Case Study: A Three-Helix-Region Minibinder on a DUF1499 Domain

The surface covered here is a compact patch with a greasy center and a charged rim. A helix end runs into a loop, a second loop lies beside it, and the target's last helix borders both. The target is a DUF1499 domain-containing protein from an uncultured Rubrobacteraceae bacterium, possibly one domain of a longer chain. The binder is a 93-residue minibinder.

Target sequence: MKELLPDPRRLSSASTGRTYPVEAEKLGRIVEEAIGELLGWALTGSSETKVRAFRKSRFPGLTHDVTVNLTPSPAGAHTNTRAEFRSASRVGLPEFGQNRRNLDELMAEIHRKLTG

Starting binder sequence: MSLAKITEEIVVSKVKKISDNKNLSKSEKRKKYKKVLEILEDFLNKEIKKGKLDMEKAQDAVDELAKKLREGTLSSKEKVELVKKKFFELFGN

On the target, Glu33, Ile35, Gly36 and Glu37 belong to the helical part, Leu38, Leu39 and Gly40 to the loop after it, and Trp41 to a strand. Arg58, Phe59 and Pro60 form the second loop, while Glu109, Arg112 and Lys113 lie on the last helix.

The binder covers this patch with its helices 2 and 3. Binder Leu44, Asn45, Ile48, Met55, Ala58 and Gln59 surround target Phe59. Binder Ser27, Arg30, Lys31 and Lys34 gather around target Glu37, and binder Arg70 forms a salt bridge with target Glu109.

Structures and effects alike are computed, not measured: every reported effect rests on how a structure prediction model scores the interface. Each mutant is built on the baseline, the best design so far, which changes only when a mutant surpasses it.

Mutant 1 carries p.Gln59Ala in binder helix 3, and the modelled interface deteriorates. In the baseline, Gln59 lies against target Phe59; Ala59 still does. The likely cost is the reduced contact area of a shorter side chain, although the contact itself survives. The baseline keeps Gln59.

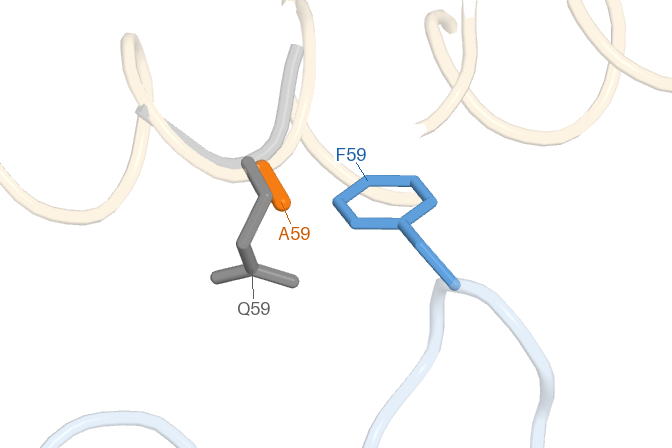
Close-up of p.Gln59Ala beside target Phe59, with the old side chain in gray, the new one in orange and the target residue in blue. Each close-up shows one of several predicted models, with close polar atoms joined by dashes; a bond that most other predictions lack is treated as absent in the text.

Mutant 2 carries p.Asp42Leu in binder helix 2 and is inferior to the baseline by the score. Asp42 forms a salt bridge with target Arg58, whereas Leu42 only grazes that residue. A neutral, greasy side chain cannot answer the arginine's positive charge, which probably accounts for the loss. Asp42 stays.

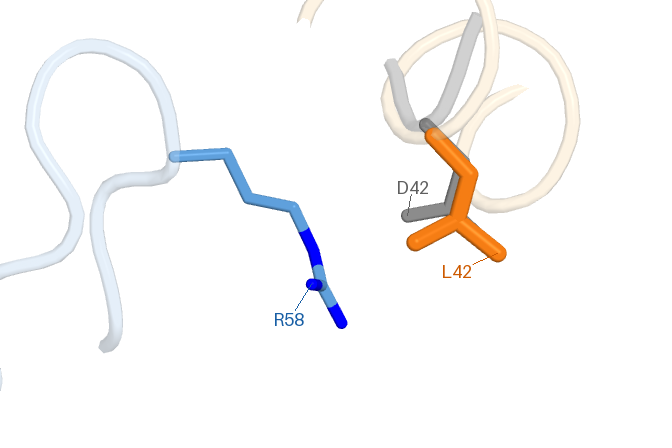
Close-up of p.Asp42Leu beside target Arg58.

Mutant 3 carries p.Ala66Gly in binder helix 3, a mutation disfavored by the calculation. Ala66 rests on target Leu39, and Gly66 has no lasting contact with the target. Losing even one methyl group appears to matter against this leucine. Binder Arg70 also moves out of the neighborhood of target Arg112, a relief from like charge that does not rescue the design. The baseline is unchanged.

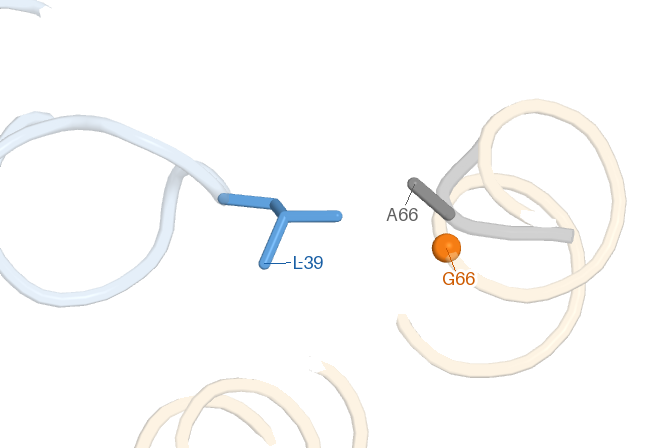
Close-up of p.Ala66Gly beside target Leu39.

Mutant 4 carries p.Arg30Lys in binder helix 2 and is predicted to weaken binding. Arg30 both touches target Glu37 and pairs with it in a salt bridge, despite the nearby positive charge of target Lys113. Lys30 keeps the touch and the unfavorable neighbor but loses the salt bridge. Binder Lys31 gains contact with target Gly36, while binder Arg70 loses its contact with target Leu38. Positive charge alone thus seems insufficient here. Arg30 remains in the baseline.

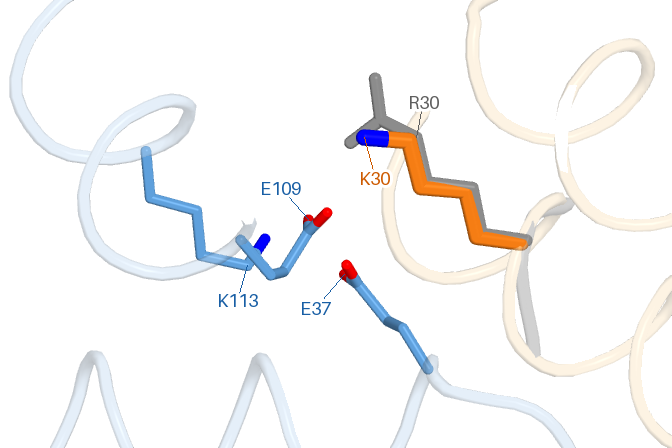
Close-up of p.Arg30Lys near target Glu37, Glu109 and Lys113.

Mutant 5 carries p.Glu41Asp in binder helix 2 and is predicted to be tolerated, scoring about level with the baseline. Glu41 contacts target Leu39, Arg58 and Phe59 and forms a salt bridge with Arg58. The shorter Asp41 keeps the salt bridge but reaches only Arg58. Binder Asp42 loses its own salt bridge with Arg58, and binder Leu44 its contact with Phe59, while binder Lys34 gains contact with target Gly36. The retained charge pairing may offset some of these losses. With no gain to carry forward, Glu41 stays.

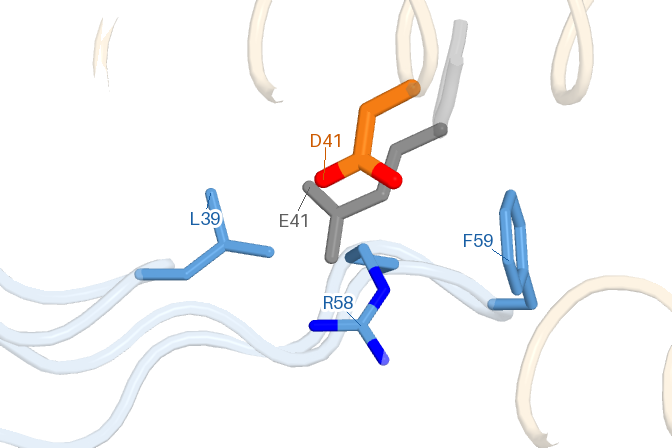
Close-up of p.Glu41Asp near target Leu39, Arg58 and Phe59.

Mutant 6 carries p.Val62Ala in binder helix 3 and is predicted to be severely damaging. Val62 makes only slight contact with target Leu39 and Phe59, and Ala62 makes similarly slight contact with both, plus Arg58. The contacts therefore do not explain so large a drop. The smaller side chain may fill the space less well, but that remains a guess. Val62 is retained.

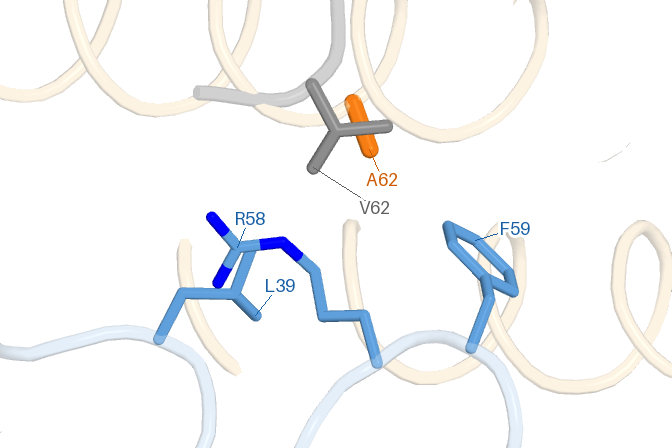
Close-up of p.Val62Ala near target Leu39, Arg58 and Phe59.

Mutant 7 carries p.Glu41Met in binder helix 2, and the modelled interface improves. Met41 gives up Glu41's salt bridge with target Arg58 but still covers target Leu39, Arg58 and Phe59. Around it, the salt bridge from binder Asp42 to Arg58 disappears and one from binder Asp63 appears. Binder Gln59 shifts its contact from Phe59 to Arg58. Now Arg30, rather than Arg70, is the binder arginine close to target Arg112. A greasy side chain plausibly suits the Leu39 and Phe59 surface, while Asp63 still answers Arg58's charge. Met41 enters the baseline.

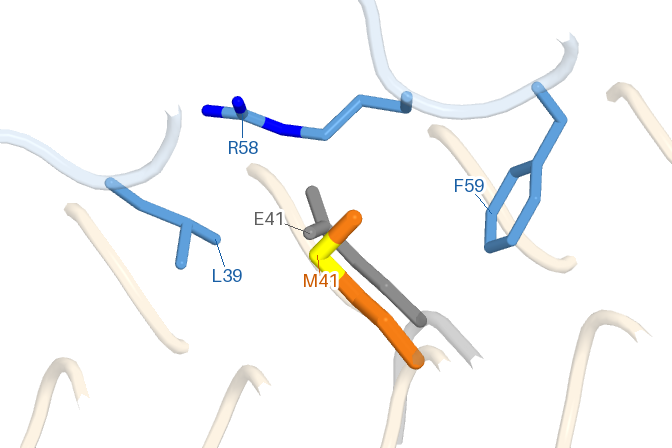
Close-up of p.Glu41Met near target Leu39, Arg58 and Phe59.

Mutant 8 adds p.Glu56Gln in binder helix 3 to the Met41 baseline and is far inferior by the score. Neither Glu56 nor Gln56 has a lasting contact with the target. Elsewhere, binder Ser27 loses its hydrogen bond to target Glu37, and Arg30 loses both its contact and its salt bridge there. New contacts appear from binder Val62 to target Arg58, from Asp63 to Arg55 as a salt bridge, and from Arg70 to the backbone of Glu37 as a hydrogen bond. The lost Glu37 network fits the decline, but the contacts do not show why a change at residue 56 disturbs it. Glu56 stays.

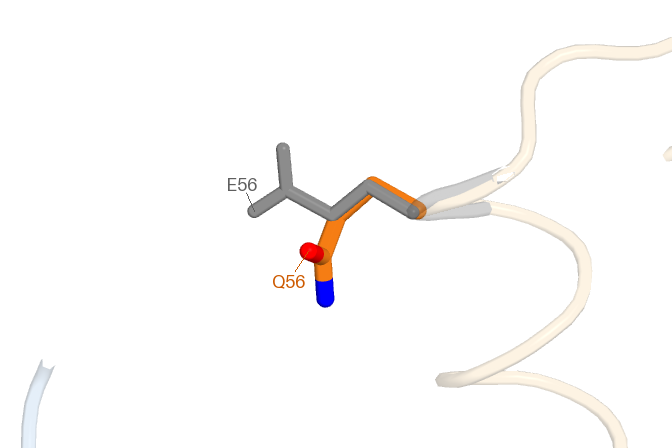
Close-up of p.Glu56Gln, with the old binder laid onto the new pose and no target residue close enough to be drawn.

Mutant 9 carries p.Glu38Gln in binder helix 2, and the calculation strongly disfavors it. Both Glu38 and Gln38 merely brush target Leu39. The larger changes are again remote: binder Ser27 and Arg30 lose their links to target Glu37. Meanwhile, binder Gln59 gains a hydrogen bond to the backbone of target Arg58, Val62 touches Arg58, and Asp63 pairs with target Arg55. These gains do not compensate in the prediction, and the local contact leaves the cause unclear. The baseline keeps Glu38.

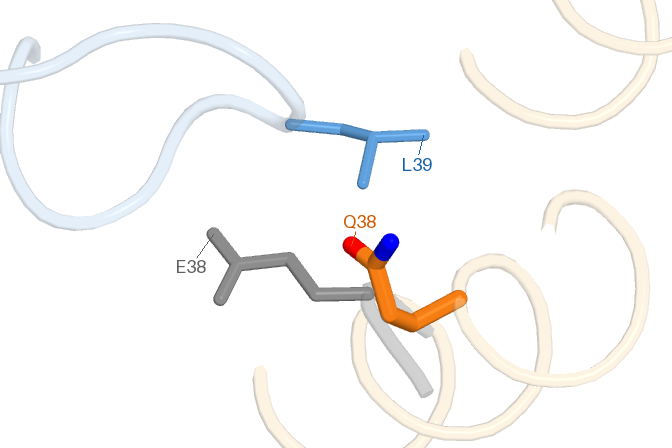
Close-up of p.Glu38Gln beside target Leu39.

Mutant 10 carries p.Gln59Tyr in binder helix 3 and is predicted to weaken binding greatly. Gln59 rests on target Arg58 in this baseline. Tyr59 does too, and adds contact with target Phe59 and a hydrogen bond to the backbone of Arg58. Yet binder Met41 loses target Leu39 and Phe59, and binder Leu44 loses Phe59. The bulky ring probably displaces neighbors that serve the patch better. Gln59 stays.

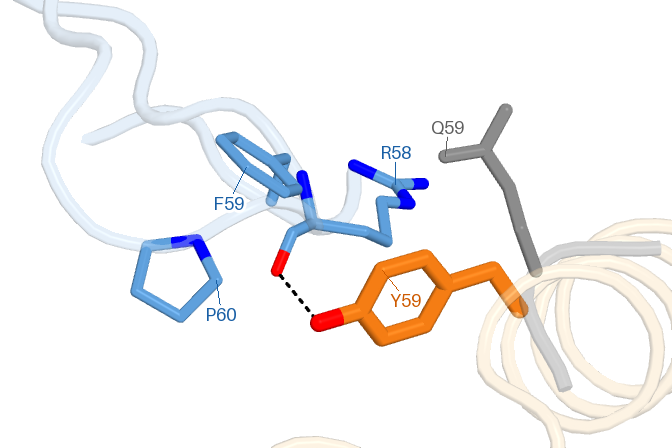
Close-up of p.Gln59Tyr near target Arg58, Phe59 and Pro60.

Mutant 11 carries p.Lys34Met in binder helix 2, and the modelled interface deteriorates sharply. Lys34 hydrogen-bonds to the backbone of target Ile35, Gly36, Leu38 and Trp41, and also touches Glu37, Leu38 and Leu39. Met34 keeps only the two leucine contacts. Its side chain cannot replace the lysine's hydrogen bonds, which probably outweighs the new contact between binder Lys31 and target Gly36. Lys34 is kept.

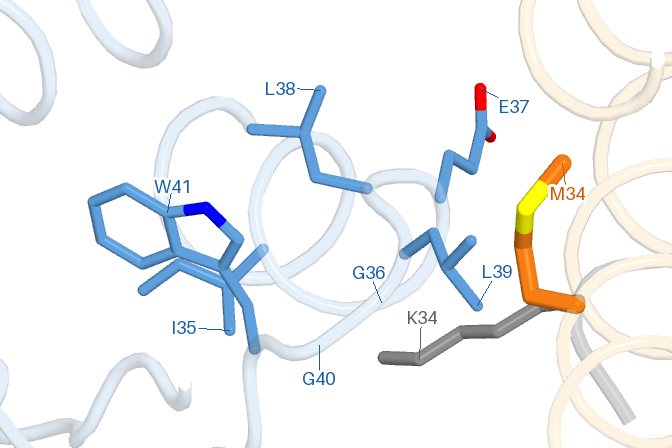
Close-up of p.Lys34Met near target Ile35, Gly36, Glu37, Leu38, Leu39, Gly40 and Trp41.

Mutant 12 carries p.Lys34Glu at the same helix 2 position and is predicted to be highly damaging. The lysine's backbone hydrogen bonds and its contacts with target Glu37, Leu38 and Leu39 are replaced by no arrangement the model can place with confidence. Reversing the charge beside negative Glu37 is a plausible reason. The baseline retains Lys34.

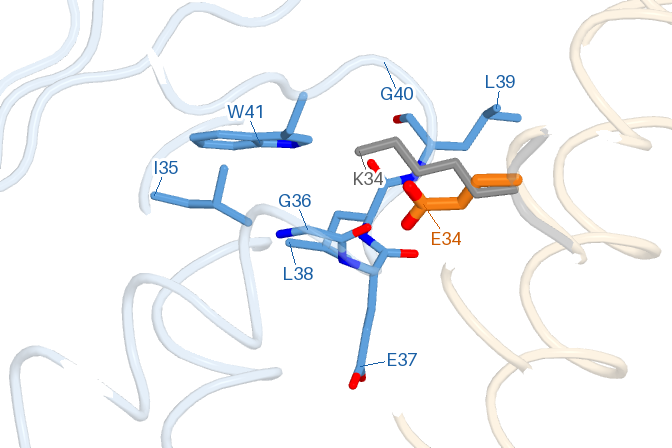
Close-up of p.Lys34Glu, laid onto the earlier design's pose, near target Ile35, Gly36, Glu37, Leu38, Leu39, Gly40 and Trp41.

Mutant 13 carries p.Leu37Trp in binder helix 2 and scores far below the baseline. Leu37 sits against target Leu39. With Trp37, the model no longer settles on a reliable placement, so no replacement contacts can be read. The much larger side chain may not fit the space leucine occupies. Leu37 remains.

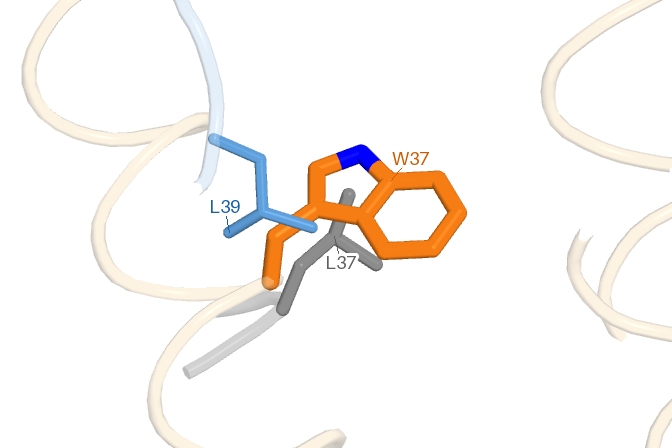
Close-up of p.Leu37Trp, laid onto the earlier design's pose, beside target Leu39.

Mutant 14 carries p.Arg30Trp in binder helix 2, a mutation strongly disfavored by the calculation. Arg30 touches target Glu37 and forms a salt bridge with it, though target Arg112 and Lys113 are like-charged neighbors. Trp30 instead hydrogen-bonds to the backbone of Glu37. Binder Arg70 takes up a salt bridge with Glu37, but binder Ser27 and Lys31 lose their contacts with that residue, and Lys34 loses its hydrogen bond to the backbone of Ile35. An uncharged ring seems a poor substitute for arginine beside this glutamate. Arg30 stays.

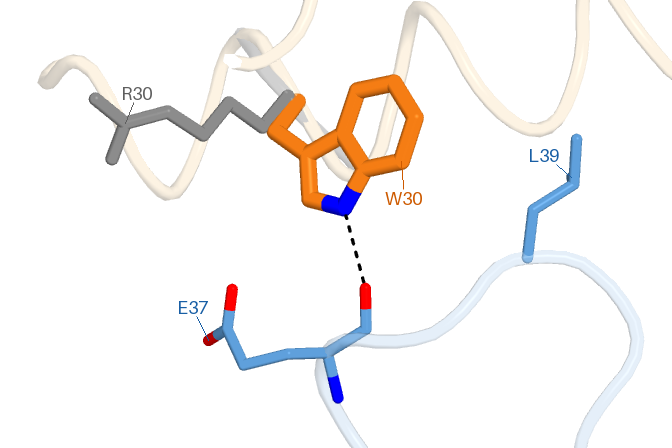
Close-up of p.Arg30Trp, with the old binder laid onto the new pose, near target Glu37 and Leu39.

Mutant 15 carries p.Arg30Tyr at that position, and its predicted binding is much weaker. Arg30's contact and salt bridge with target Glu37 give way to a placement too uncertain to interpret. Tyrosine is polar but lacks the positive charge that pairs with Glu37, which may explain the decline. Again the baseline keeps Arg30.

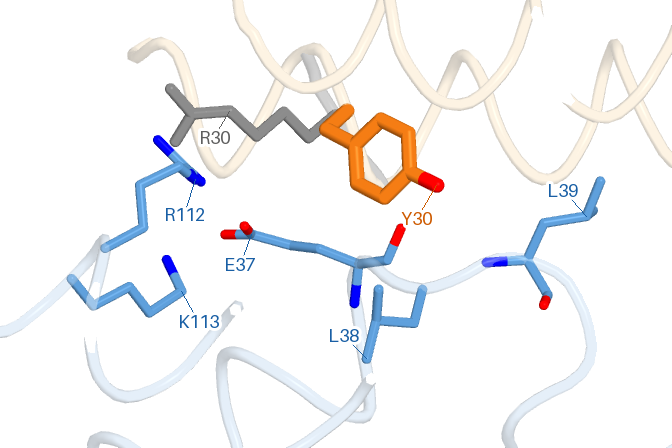
Close-up of p.Arg30Tyr, laid onto the earlier design's pose, near target Glu37, Leu38, Leu39, Arg112 and Lys113.

Mutant 16 carries p.Gln59Asn in binder helix 3 and is essentially neutral by the score. Gln59 contacts target Arg58; Asn59 contacts target Phe59 instead. Near target Arg112, binder Arg70 replaces Arg30 as the like-charged neighbor. A modest polar side chain appears acceptable on either part of the loop. As the score does not improve, Gln59 remains in the baseline.

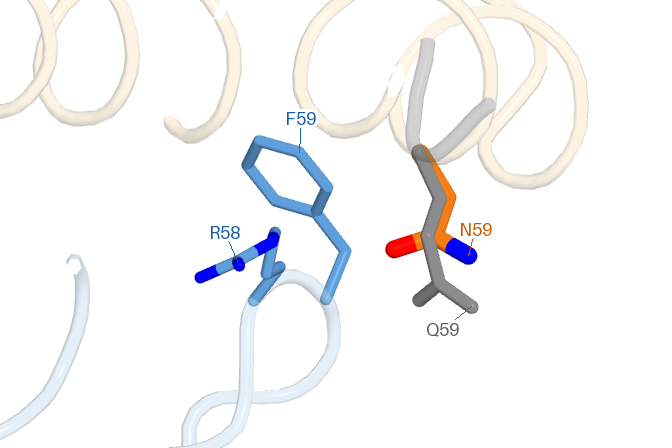
Close-up of p.Gln59Asn near target Arg58 and Phe59.

Mutant 17 carries p.Lys34Leu in binder helix 2 and is predicted to be strongly disadvantageous. The lysine's hydrogen bonds to the target backbone and its contacts with Glu37, Leu38 and Leu39 have no dependable successor, because the model is unsure where the binder sits. Leucine offers greasy bulk but no hydrogen-bonding side chain, a likely weakness here. Lys34 stays.

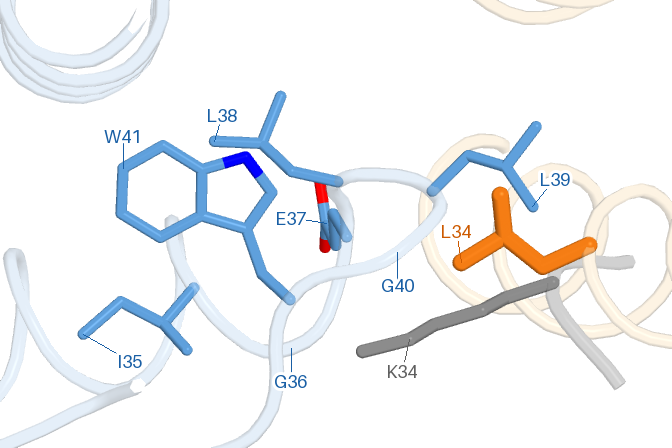
Close-up of p.Lys34Leu near target Ile35, Gly36, Glu37, Leu38, Leu39, Gly40 and Trp41.

Mutant 18 carries p.Lys34Val, also in helix 2, and is inferior to the baseline, though not drastically. Val34 still touches target Glu37 and Leu39 but loses Leu38 and every backbone hydrogen bond that Lys34 makes. The absence of a polar end group again offers a plausible reason. Why valine fares less badly than leucine is not clear from the contacts. The baseline keeps Lys34.

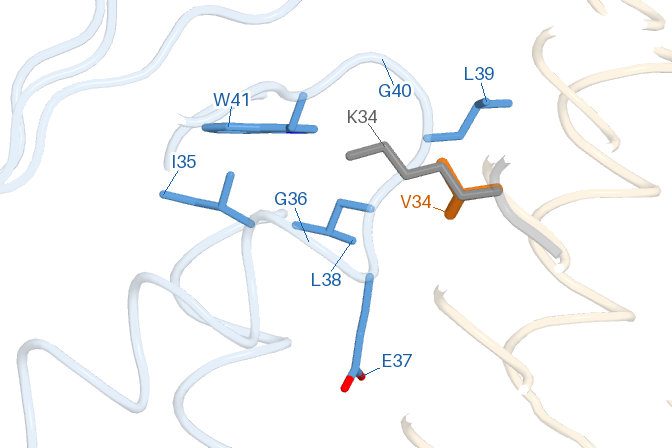
Close-up of p.Lys34Val near target Ile35, Gly36, Glu37, Leu38, Leu39, Gly40 and Trp41.

Mutant 19 carries p.Gln59Ala in binder helix 3, now alongside Met41, and is predicted to be advantageous. Both Gln59 and Ala59 rest on target Arg58, so the listed contacts do not explain the gain. The same mutation is unfavorable when residue 41 is glutamate, which suggests that its value depends on its surroundings. One possibility is that a small, nonpolar side chain sits more easily beside Met41's arrangement. Ala59 joins the baseline.

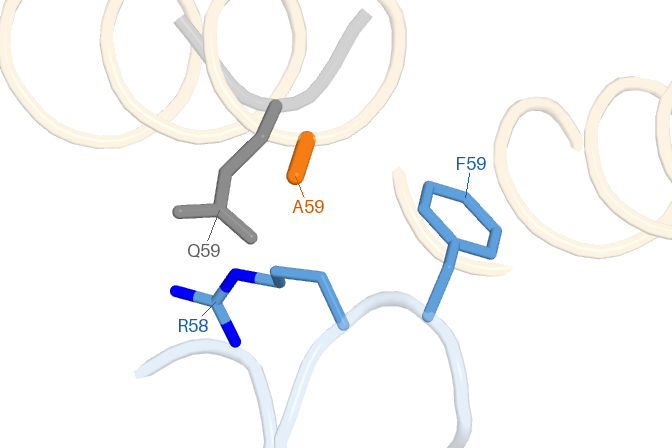
Close-up of p.Gln59Ala near target Arg58 and Phe59.

The overall best design is therefore the starting binder with p.Glu41Met and p.Gln59Ala, and its modelled interface is far superior to the original.

Final binder sequence: MSLAKITEEIVVSKVKKISDNKNLSKSEKRKKYKKVLEILMDFLNKEIKKGKLDMEKAADAVDELAKKLREGTLSSKEKVELVKKKFFELFGN

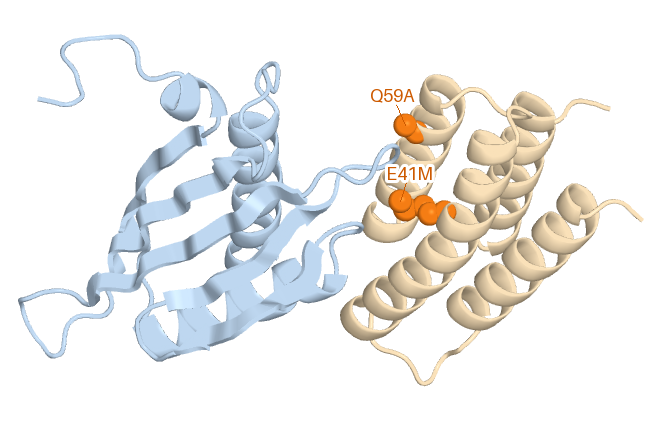
The whole final complex, with the target in pale blue, the binder in pale orange, and the side chains of Met41 and Ala59 as orange spheres.

What this target wants, according to the predictions, is a greasy center held in place by well-matched charges. Target Leu39 and Phe59 form that center. Binder position 41 favors methionine over glutamate, with aspartate about equal to glutamate. Position 37 favors leucine over tryptophan, and position 66 favors alanine over glycine. Binder Leu44, Ile48, Met55 and Ala58 also line Phe59 in the final model, but their replacements are untested.

Around the rim, position 30 needs arginine to pair with target Glu37; lysine is worse, and tryptophan and tyrosine much worse. Position 34 needs lysine, whose side chain combines hydrogen bonds to the target backbone with contact along the loop. Methionine, leucine, valine and glutamate all fall short. Target Arg58 calls for a negative partner. Asp42 fills that role at the start, where leucine is worse, and Asp63 fills it in the final model, although position 63 itself is untested.

Position 59 depends on context. Beside Met41, alanine is favored, asparagine is neutral and tyrosine is strongly disfavored; beside Glu41, alanine is unfavorable. A useful mutation may therefore merit another trial after its neighbors change.

The predictions advise against large aromatic side chains at positions 30, 37 and 59, and against giving up the charge at 30 or the lysine at 34. They also favor keeping Val62, Glu38 and Glu56, whose tested replacements score far worse even though their direct contacts are slight or absent. The reason is unresolved, so a lack of contact with the target is no guarantee that a residue can be changed freely.